# Minibinder design against a hemerythrin-like domain-containing protein

The target is a hemerythrin-like domain-containing protein from leotiomyceta.

Target sequence: MSTSNPTPEEPAKPVEEKTETVVEELPPLSDRDFKIYNRLAEKMDYFHDHFRRSWNLLWTACTTNKRPQGMSLKQFLLEGIQFADHLTAHHGIEETYVFPVLAKKMPEFRGGRAELLRQHKQIHAGLDVFAEYLRQCRAGEVDFEMDVLKEKMEGWGEVLWKHLDEEVKTLGAENMRRYWTKEEVMRLPM

Starting binder: MEEEESEEEREFRRLFRILERFLREMLHEERYNGSGPSEEDLEFLLDQYDMFREAFMAFMRRR

Here is the predicted structure of the unmutated complex.
């Protein structure tokens, strides 16, 4: 392919590497300023840790074919339904009230660059099927089977876990300081 | 004399119903099955309501 393979591609894209250099050239944030700029990331990570625990509870049951000790089937189904409802509400709040504000200054939330929104769509395509199955089981319309639950989680779990990490990074102090003042961050929804 | 509900107002109602259902189901489990919410679950639910409140209030200020 390459007639002159310089190989390392570095010479071919200096402009994009300059963006990275600009970030690296910013002075370190004080502890106080870091907390301010990291505010949204910390709040999101708090919610994300709860979602990780909910996922792990369900997934561990699927991989061991055993519900958590002391948890009835009814309680287990409710855990899954509540996880789905809570995640749906959380993403709905973000999409309706938070991300549109961020998009005013942050390209990561606009149009074809809105990877986090694409991930939301992928997650919810699987989450809705997962939740419907659990509700049918709770209603007695379908018999619960752990292998079926596992199948209903496999299609979106990887995207969920990637999303939980990437959103926090995108909202991290080093990225937020590029677009917002401290005063603006304190006024952001959340 | 209410005008038609905006898309944002419909979404507010939808999100509120989801969060309200979550709370009702937790309280029902406590009342009838003795398996109500832990302190952590209550704090998480309240923090989710707080996120919703802050986001909605910011939206209302911009109207």

All structures and binding outcomes here are computed predictions, and none has been tested by experiment.

## The central contacts around target F47 and I93

Step 1 is E11R/D41N/M51F, and its predicted grip on the target is tighter than that of the starting binder. Binder M51 lies against target F47, H90, I93 and M190. Phenylalanine keeps all but M190 and adds K43, M44, E94 and V98, suggesting that a broad ring fills this pocket more fully. Binder N41 gains a hydrogen bond to target Q82 and R11 stays on target T96, so the credit cannot be assigned. This variant becomes the parent sequence.

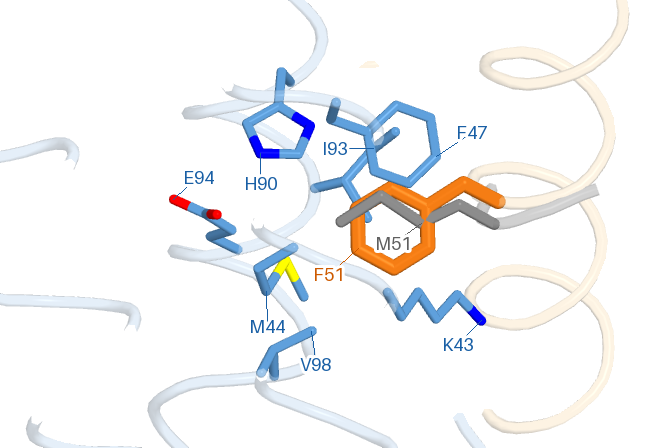
M51F among target F47, H90, I93 and their neighbours, with the old side chain gray, the new one orange and target residues blue. The close-ups each come from a single predicted structure, whose polar contacts are dashed; the text counts only contacts that most of the models share.

Step 2, R14M/F22G/F44M/F52E, is predicted to reduce affinity, and the variant cannot be placed reliably on the target. It removes the binder rings that meet target H86 (F22), the F47/H50/F51/H86 cluster (F44) and I93 (F52). Losing that bulk and putting a charge beside an isoleucine are plausible causes. The parent sequence stays.

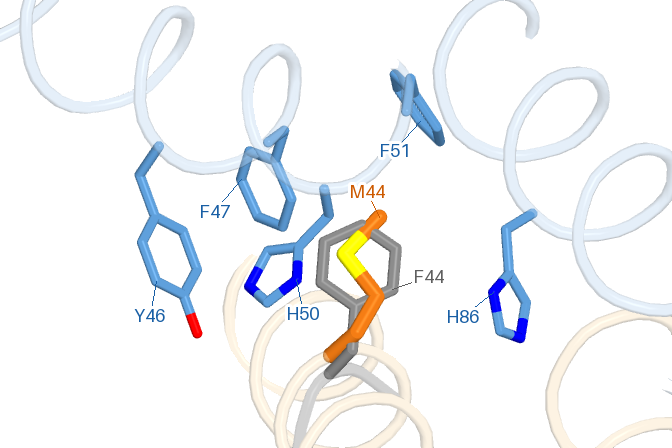
F44M beside target Y46, F47, H50, F51 and H86.

Step 3, I18Y/F52L/E54P/R62G, shows much poorer predicted binding and is dropped. Its placement is also uncertain, so only the old contacts offer clues. Proline removes binder E54's salt bridge to target K43 and may distort helix 2, while tyrosine may be too large for the spot I18 occupies against target A89.

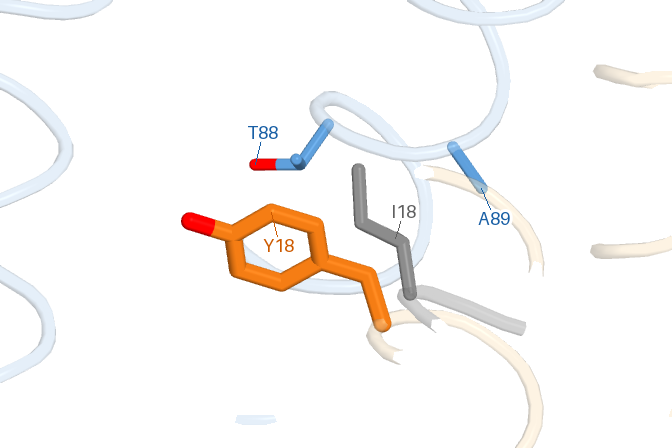
I18Y near target T88 and A89, with the variant laid onto the parent's pose.

## The surface around target Y97 and the neighbouring pocket

Step 4, L19F/R62E, has a much tighter predicted grip and becomes the parent sequence. Binder L19 only grazes target A89, whereas phenylalanine rests on both A89 and I93. R62 has no stable partner, but E62 meets target V101 and K104, with a backbone hydrogen bond to the latter. Fuller nonpolar contact and an acid near a lysine could both contribute.

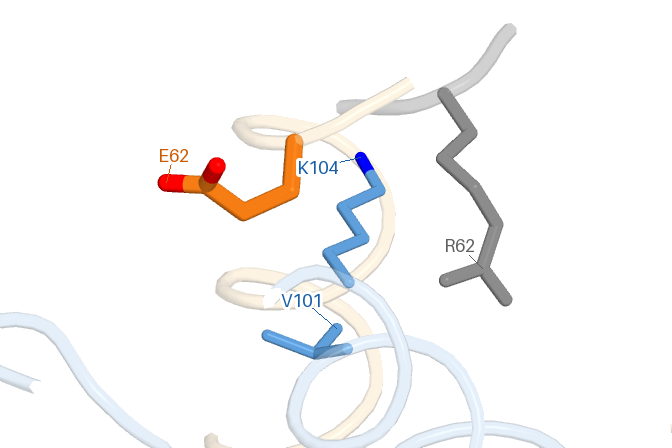
R62E by target V101 and K104, with the old binder laid onto the new pose.

Step 5, F51Y/F59N, is predicted to reduce affinity sharply and is not kept. Binder Y51 remains in the pocket but loses target M44 and E94 while picking up M190, perhaps because its hydroxyl is hard to bury. At binder position 59, asparagine hydrogen-bonds to the backbone of target Y97 but gives up the ring's contacts with P100 and V101. Both mutations add polarity where nonpolar contact seems to matter.

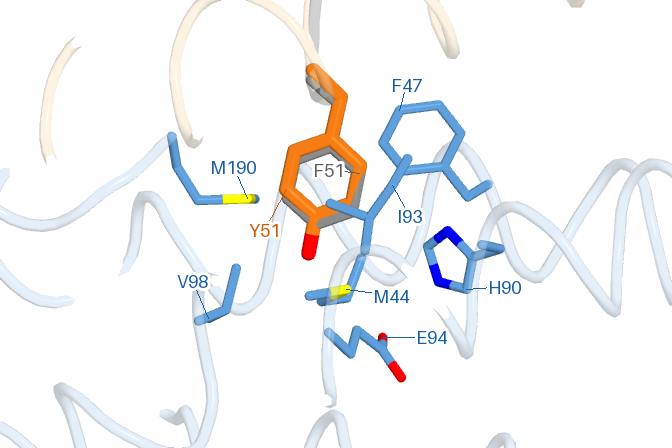
F51Y among target M44, F47, H90, I93, E94, V98 and M190.

## Helix 2 and the target's aromatic side chains

Step 6, R11M/E29Q/E40R/L45V, shows better predicted binding and is carried forward. Binder Q29 reaches target L78, where E29 has no lasting contact, and M11 stays on target T96. However, R40 replaces a salt bridge to target R53 with simple contact between like charges, and V45 only brushes target H86, which leucine covers. The contacts do not readily explain the gain.

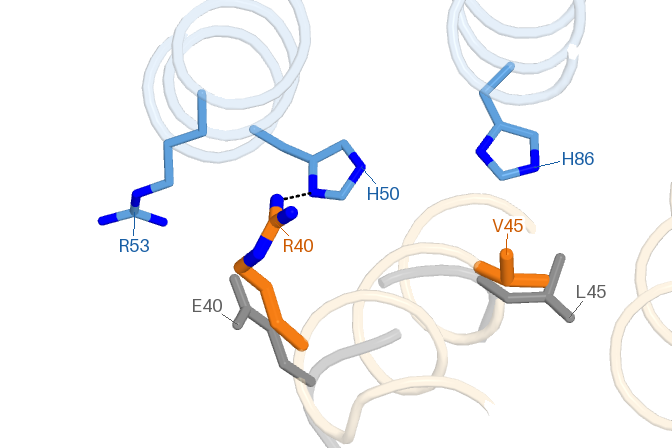
E40R and L45V near target H50, R53 and H86.

Step 7, N41T/F52M/F56I, has a looser predicted grip, so the parent sequence stands. Binder T41 loses asparagine's faint contacts with target H50 and E79. M52 keeps target I93 but not Y97, and I56 still touches Y97. Backbone hydrogen bonds from binder E8 and F12 to Y97 also disappear. Weaker hold on that tyrosine may contribute, though the mutations are not separated.

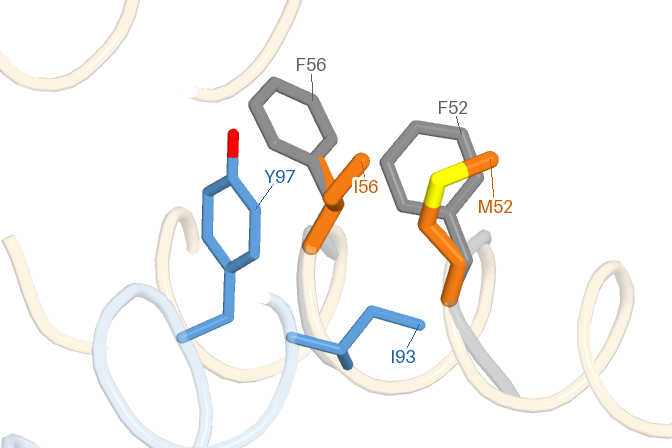
F52M and F56I against target I93 and Y97.

Step 8, N33H/S35H/F44L/F51L, is predicted to lower affinity greatly and is discarded. The new histidines meet target K74 and, lightly, Q75. Binder L44 loses target F51, while binder L51 keeps target M44, F47 and I93 but no longer reaches K43, E94, V98 or P189. Leucine is hydrophobic, yet it seems too small to replace these rings.

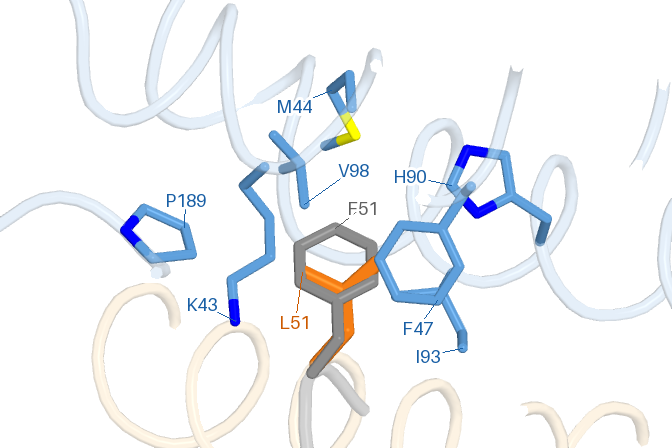
F51L in the pocket of target K43, M44, F47, H90, I93, V98 and P189.

Step 9, N33G/V45L/Q48S/F52L, shows poorer predicted binding and is set aside. Binder Q48 lies against target F47 and hydrogen-bonds to H90 and the H86 backbone. Serine is too short to keep those bonds, which makes it the likeliest cause. Binder G33 and L45 give up only faint contacts, and L52 retains target I93 and Y97.

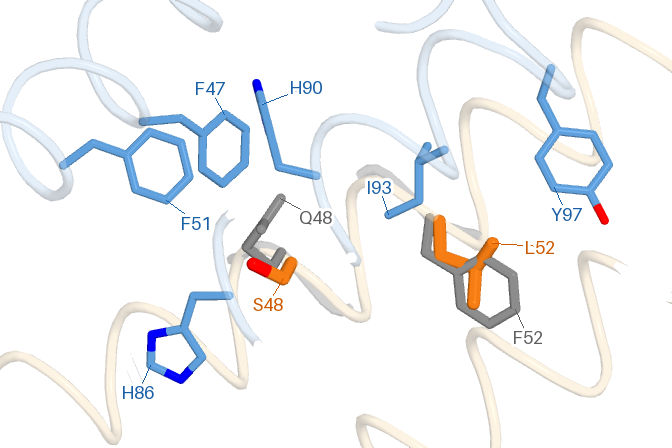
Q48S and F52L near target F47, H86, H90, I93 and Y97.

Step 10, F19Y/F44W/R61E, has a predicted grip about as tight as before, and the parent sequence is retained. Binder Y19 stays on target I93. W44 keeps the aromatic cluster and adds target Y46 and a hydrogen bond to the F47 backbone, while E61 loses arginine's bond to the target R187 backbone. There appears to be room for tryptophan, although gains and losses may cancel.

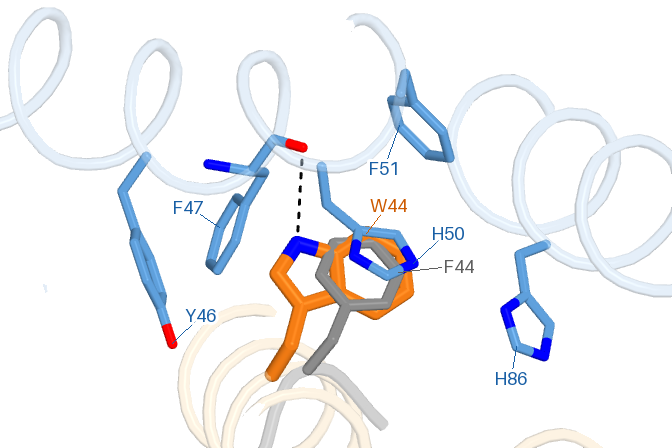
F44W against target Y46, F47, H50, F51 and H86.

## The polar contacts around the rim

Step 11, F12Y/E25Q/D47E/E54D, is predicted to reduce affinity severely and is dropped, with no dependable model of the complex. In the parent, binder F12 has a backbone hydrogen bond to target Y97, E25 sits near the like-charged target D85, D47 hydrogen-bonds to target Y46, and E54 touches target M190. Changing the acids' lengths could upset their fit, but the cause of so large a loss from conservative mutations is unclear.

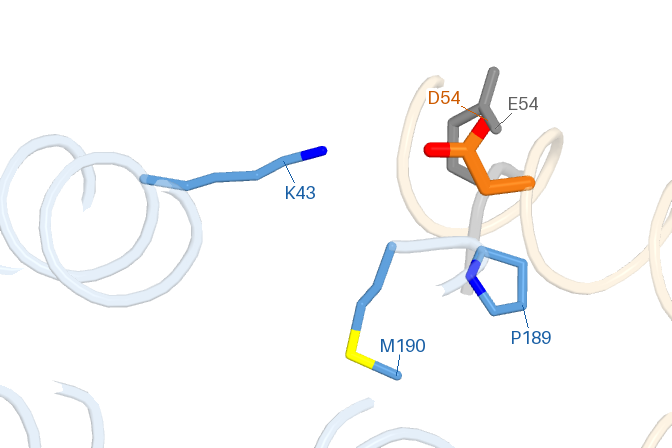
E54D near target K43, P189 and M190.

Step 12, M11Q/F56H/E62D, shows essentially unchanged predicted binding and is not adopted. Binder Q11 still meets target T96, and H56 still meets target Y97. D62 keeps the backbone hydrogen bond to target K104 and forms its salt bridge with K104 instead of R187. These positions seem to accept polar substitutes that preserve contact.

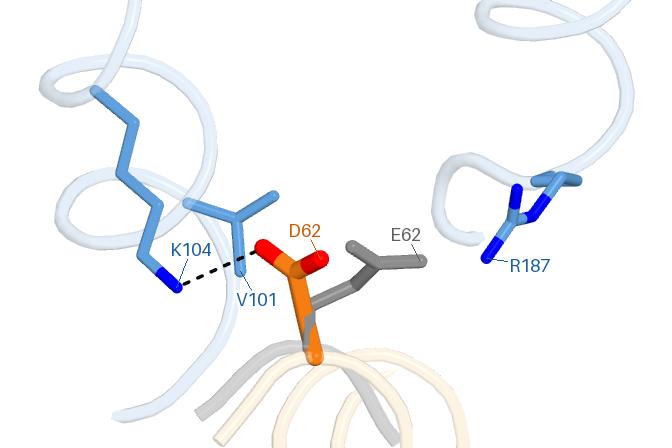
E62D near target V101, K104 and R187.

## The two helices along target K74 to I93

Step 13, M11R/F22L/G36A/F52L, has a tighter predicted grip and becomes the parent sequence. Binder L22 keeps target D85 and H86 and exchanges A89 for Q82, while binder I18 and F19 take up contact with A89. The smaller side chain may let helix 1 settle differently. R11 stays on target T96, L52 keeps I93 but loses Y97, and A36 makes no lasting contact. F52L also occurs in steps 3 and 9, so it evidently does not decide the outcome alone.

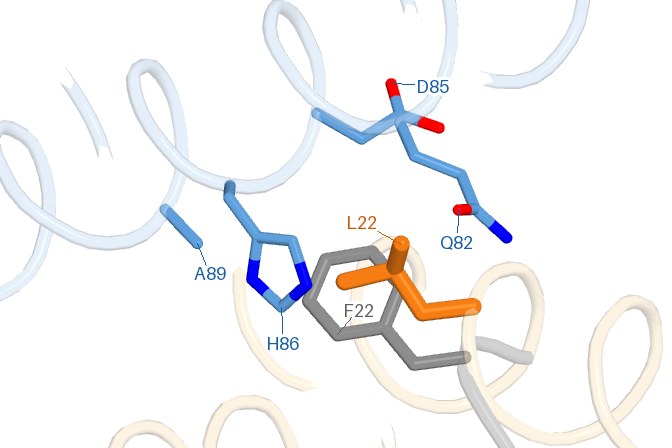
F22L beside target Q82, D85, H86 and A89.

Step 14, N33E/P37V, is predicted to reduce affinity and is not kept. Binder N33 hydrogen-bonds to the backbone of target K74 and rests against K74 and L78. Glutamate only skims K74, forming no salt bridge despite the opposite charge. Neither residue at binder position 37 steadily contacts the target, though replacing proline could alter the loop.

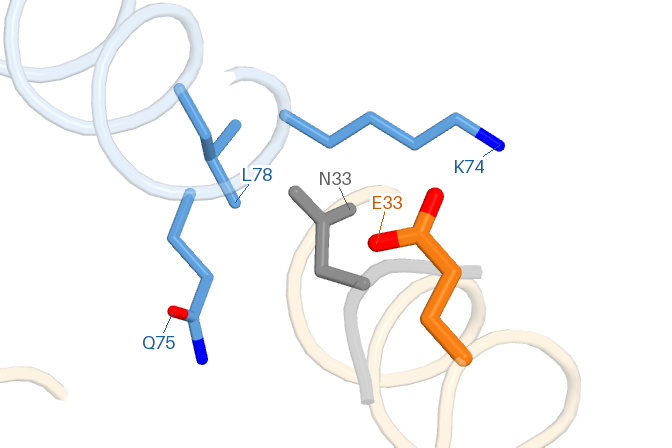
N33E by target K74, Q75 and L78.

Step 15, M26Q/F44Y/Q48V/L52I, shows much poorer predicted binding, yields no trustworthy placement and is dropped. Valine cannot reproduce binder Q48's hydrogen bonds to target H86 and H90, echoing step 9. The variant also adds a hydroxyl to the ring in the aromatic cluster, changes the branching against target I93 and alters a light contact with target Q82, so the cause remains shared or uncertain.

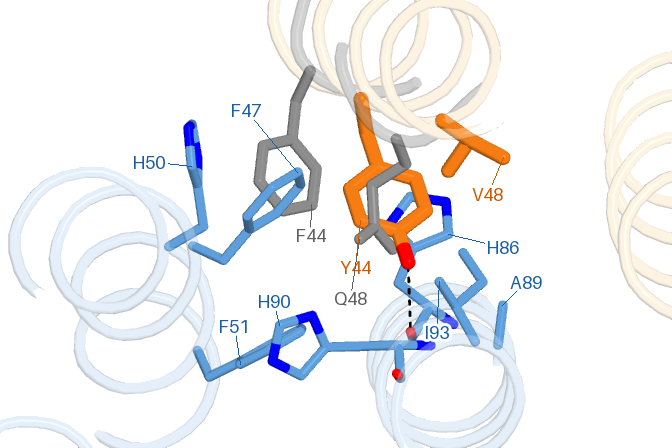
F44Y and Q48V among target F47, H50, F51, H86, H90 and I93.

## The whole interface

The best design is the step 13 variant, which accumulates the mutations of steps 1, 4, 6 and 13, with position 11 ending as arginine. It is predicted to bind far better than the starting binder, and its interface is modelled with confidence.

Final binder: MEEEESEEERRFRRLFRIFERLLREMLHQERYNGSAPSERNLEFVLDQYDFLREAFMAFMRER

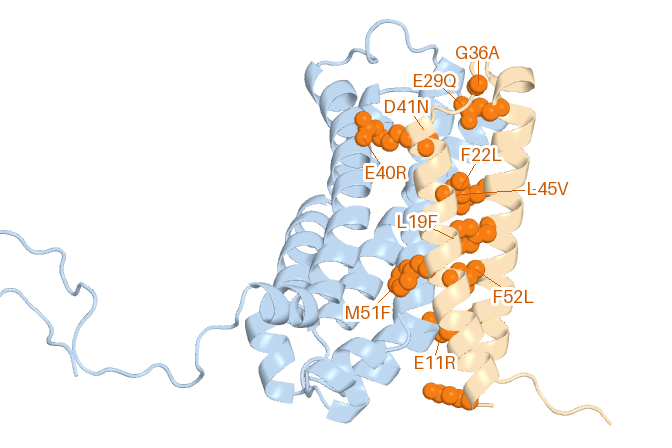
The final complex, with the target pale blue, the binder pale orange and side chains that differ from the start as orange spheres.

Because every step combines mutations, the preferences at single positions are inferences. On binder helix 2, the predictions favor phenylalanine at 51 in the pocket of target M44, F47, I93 and V98, and phenylalanine or possibly tryptophan at 44 against target F47, H50, F51 and H86. Between them, they favor glutamine at 48 for hydrogen bonds to the target's histidines. Leucine or phenylalanine at 52 covers target I93, phenylalanine at 59 meets target Y97, and an acid suits position 62.

On binder helix 1, the favored design lays L15, I18, F19 and L22 along the target helix from Q82 to I93, with N33 bonding to the target K74 backbone. Position 11 accepts several long side chains. Salt bridges from binder R21, E25 and E54 to target D85, R138 and K43 line the rim.

The predictions argue against variants that shrink the rings at binder 44 and 51, add a hydroxyl to either, shorten Q48, make 52 or 59 polar, or put proline in helix 2. They also give little reason to trust charge pairing alone, since the best design tolerates binder R40 beside target R53.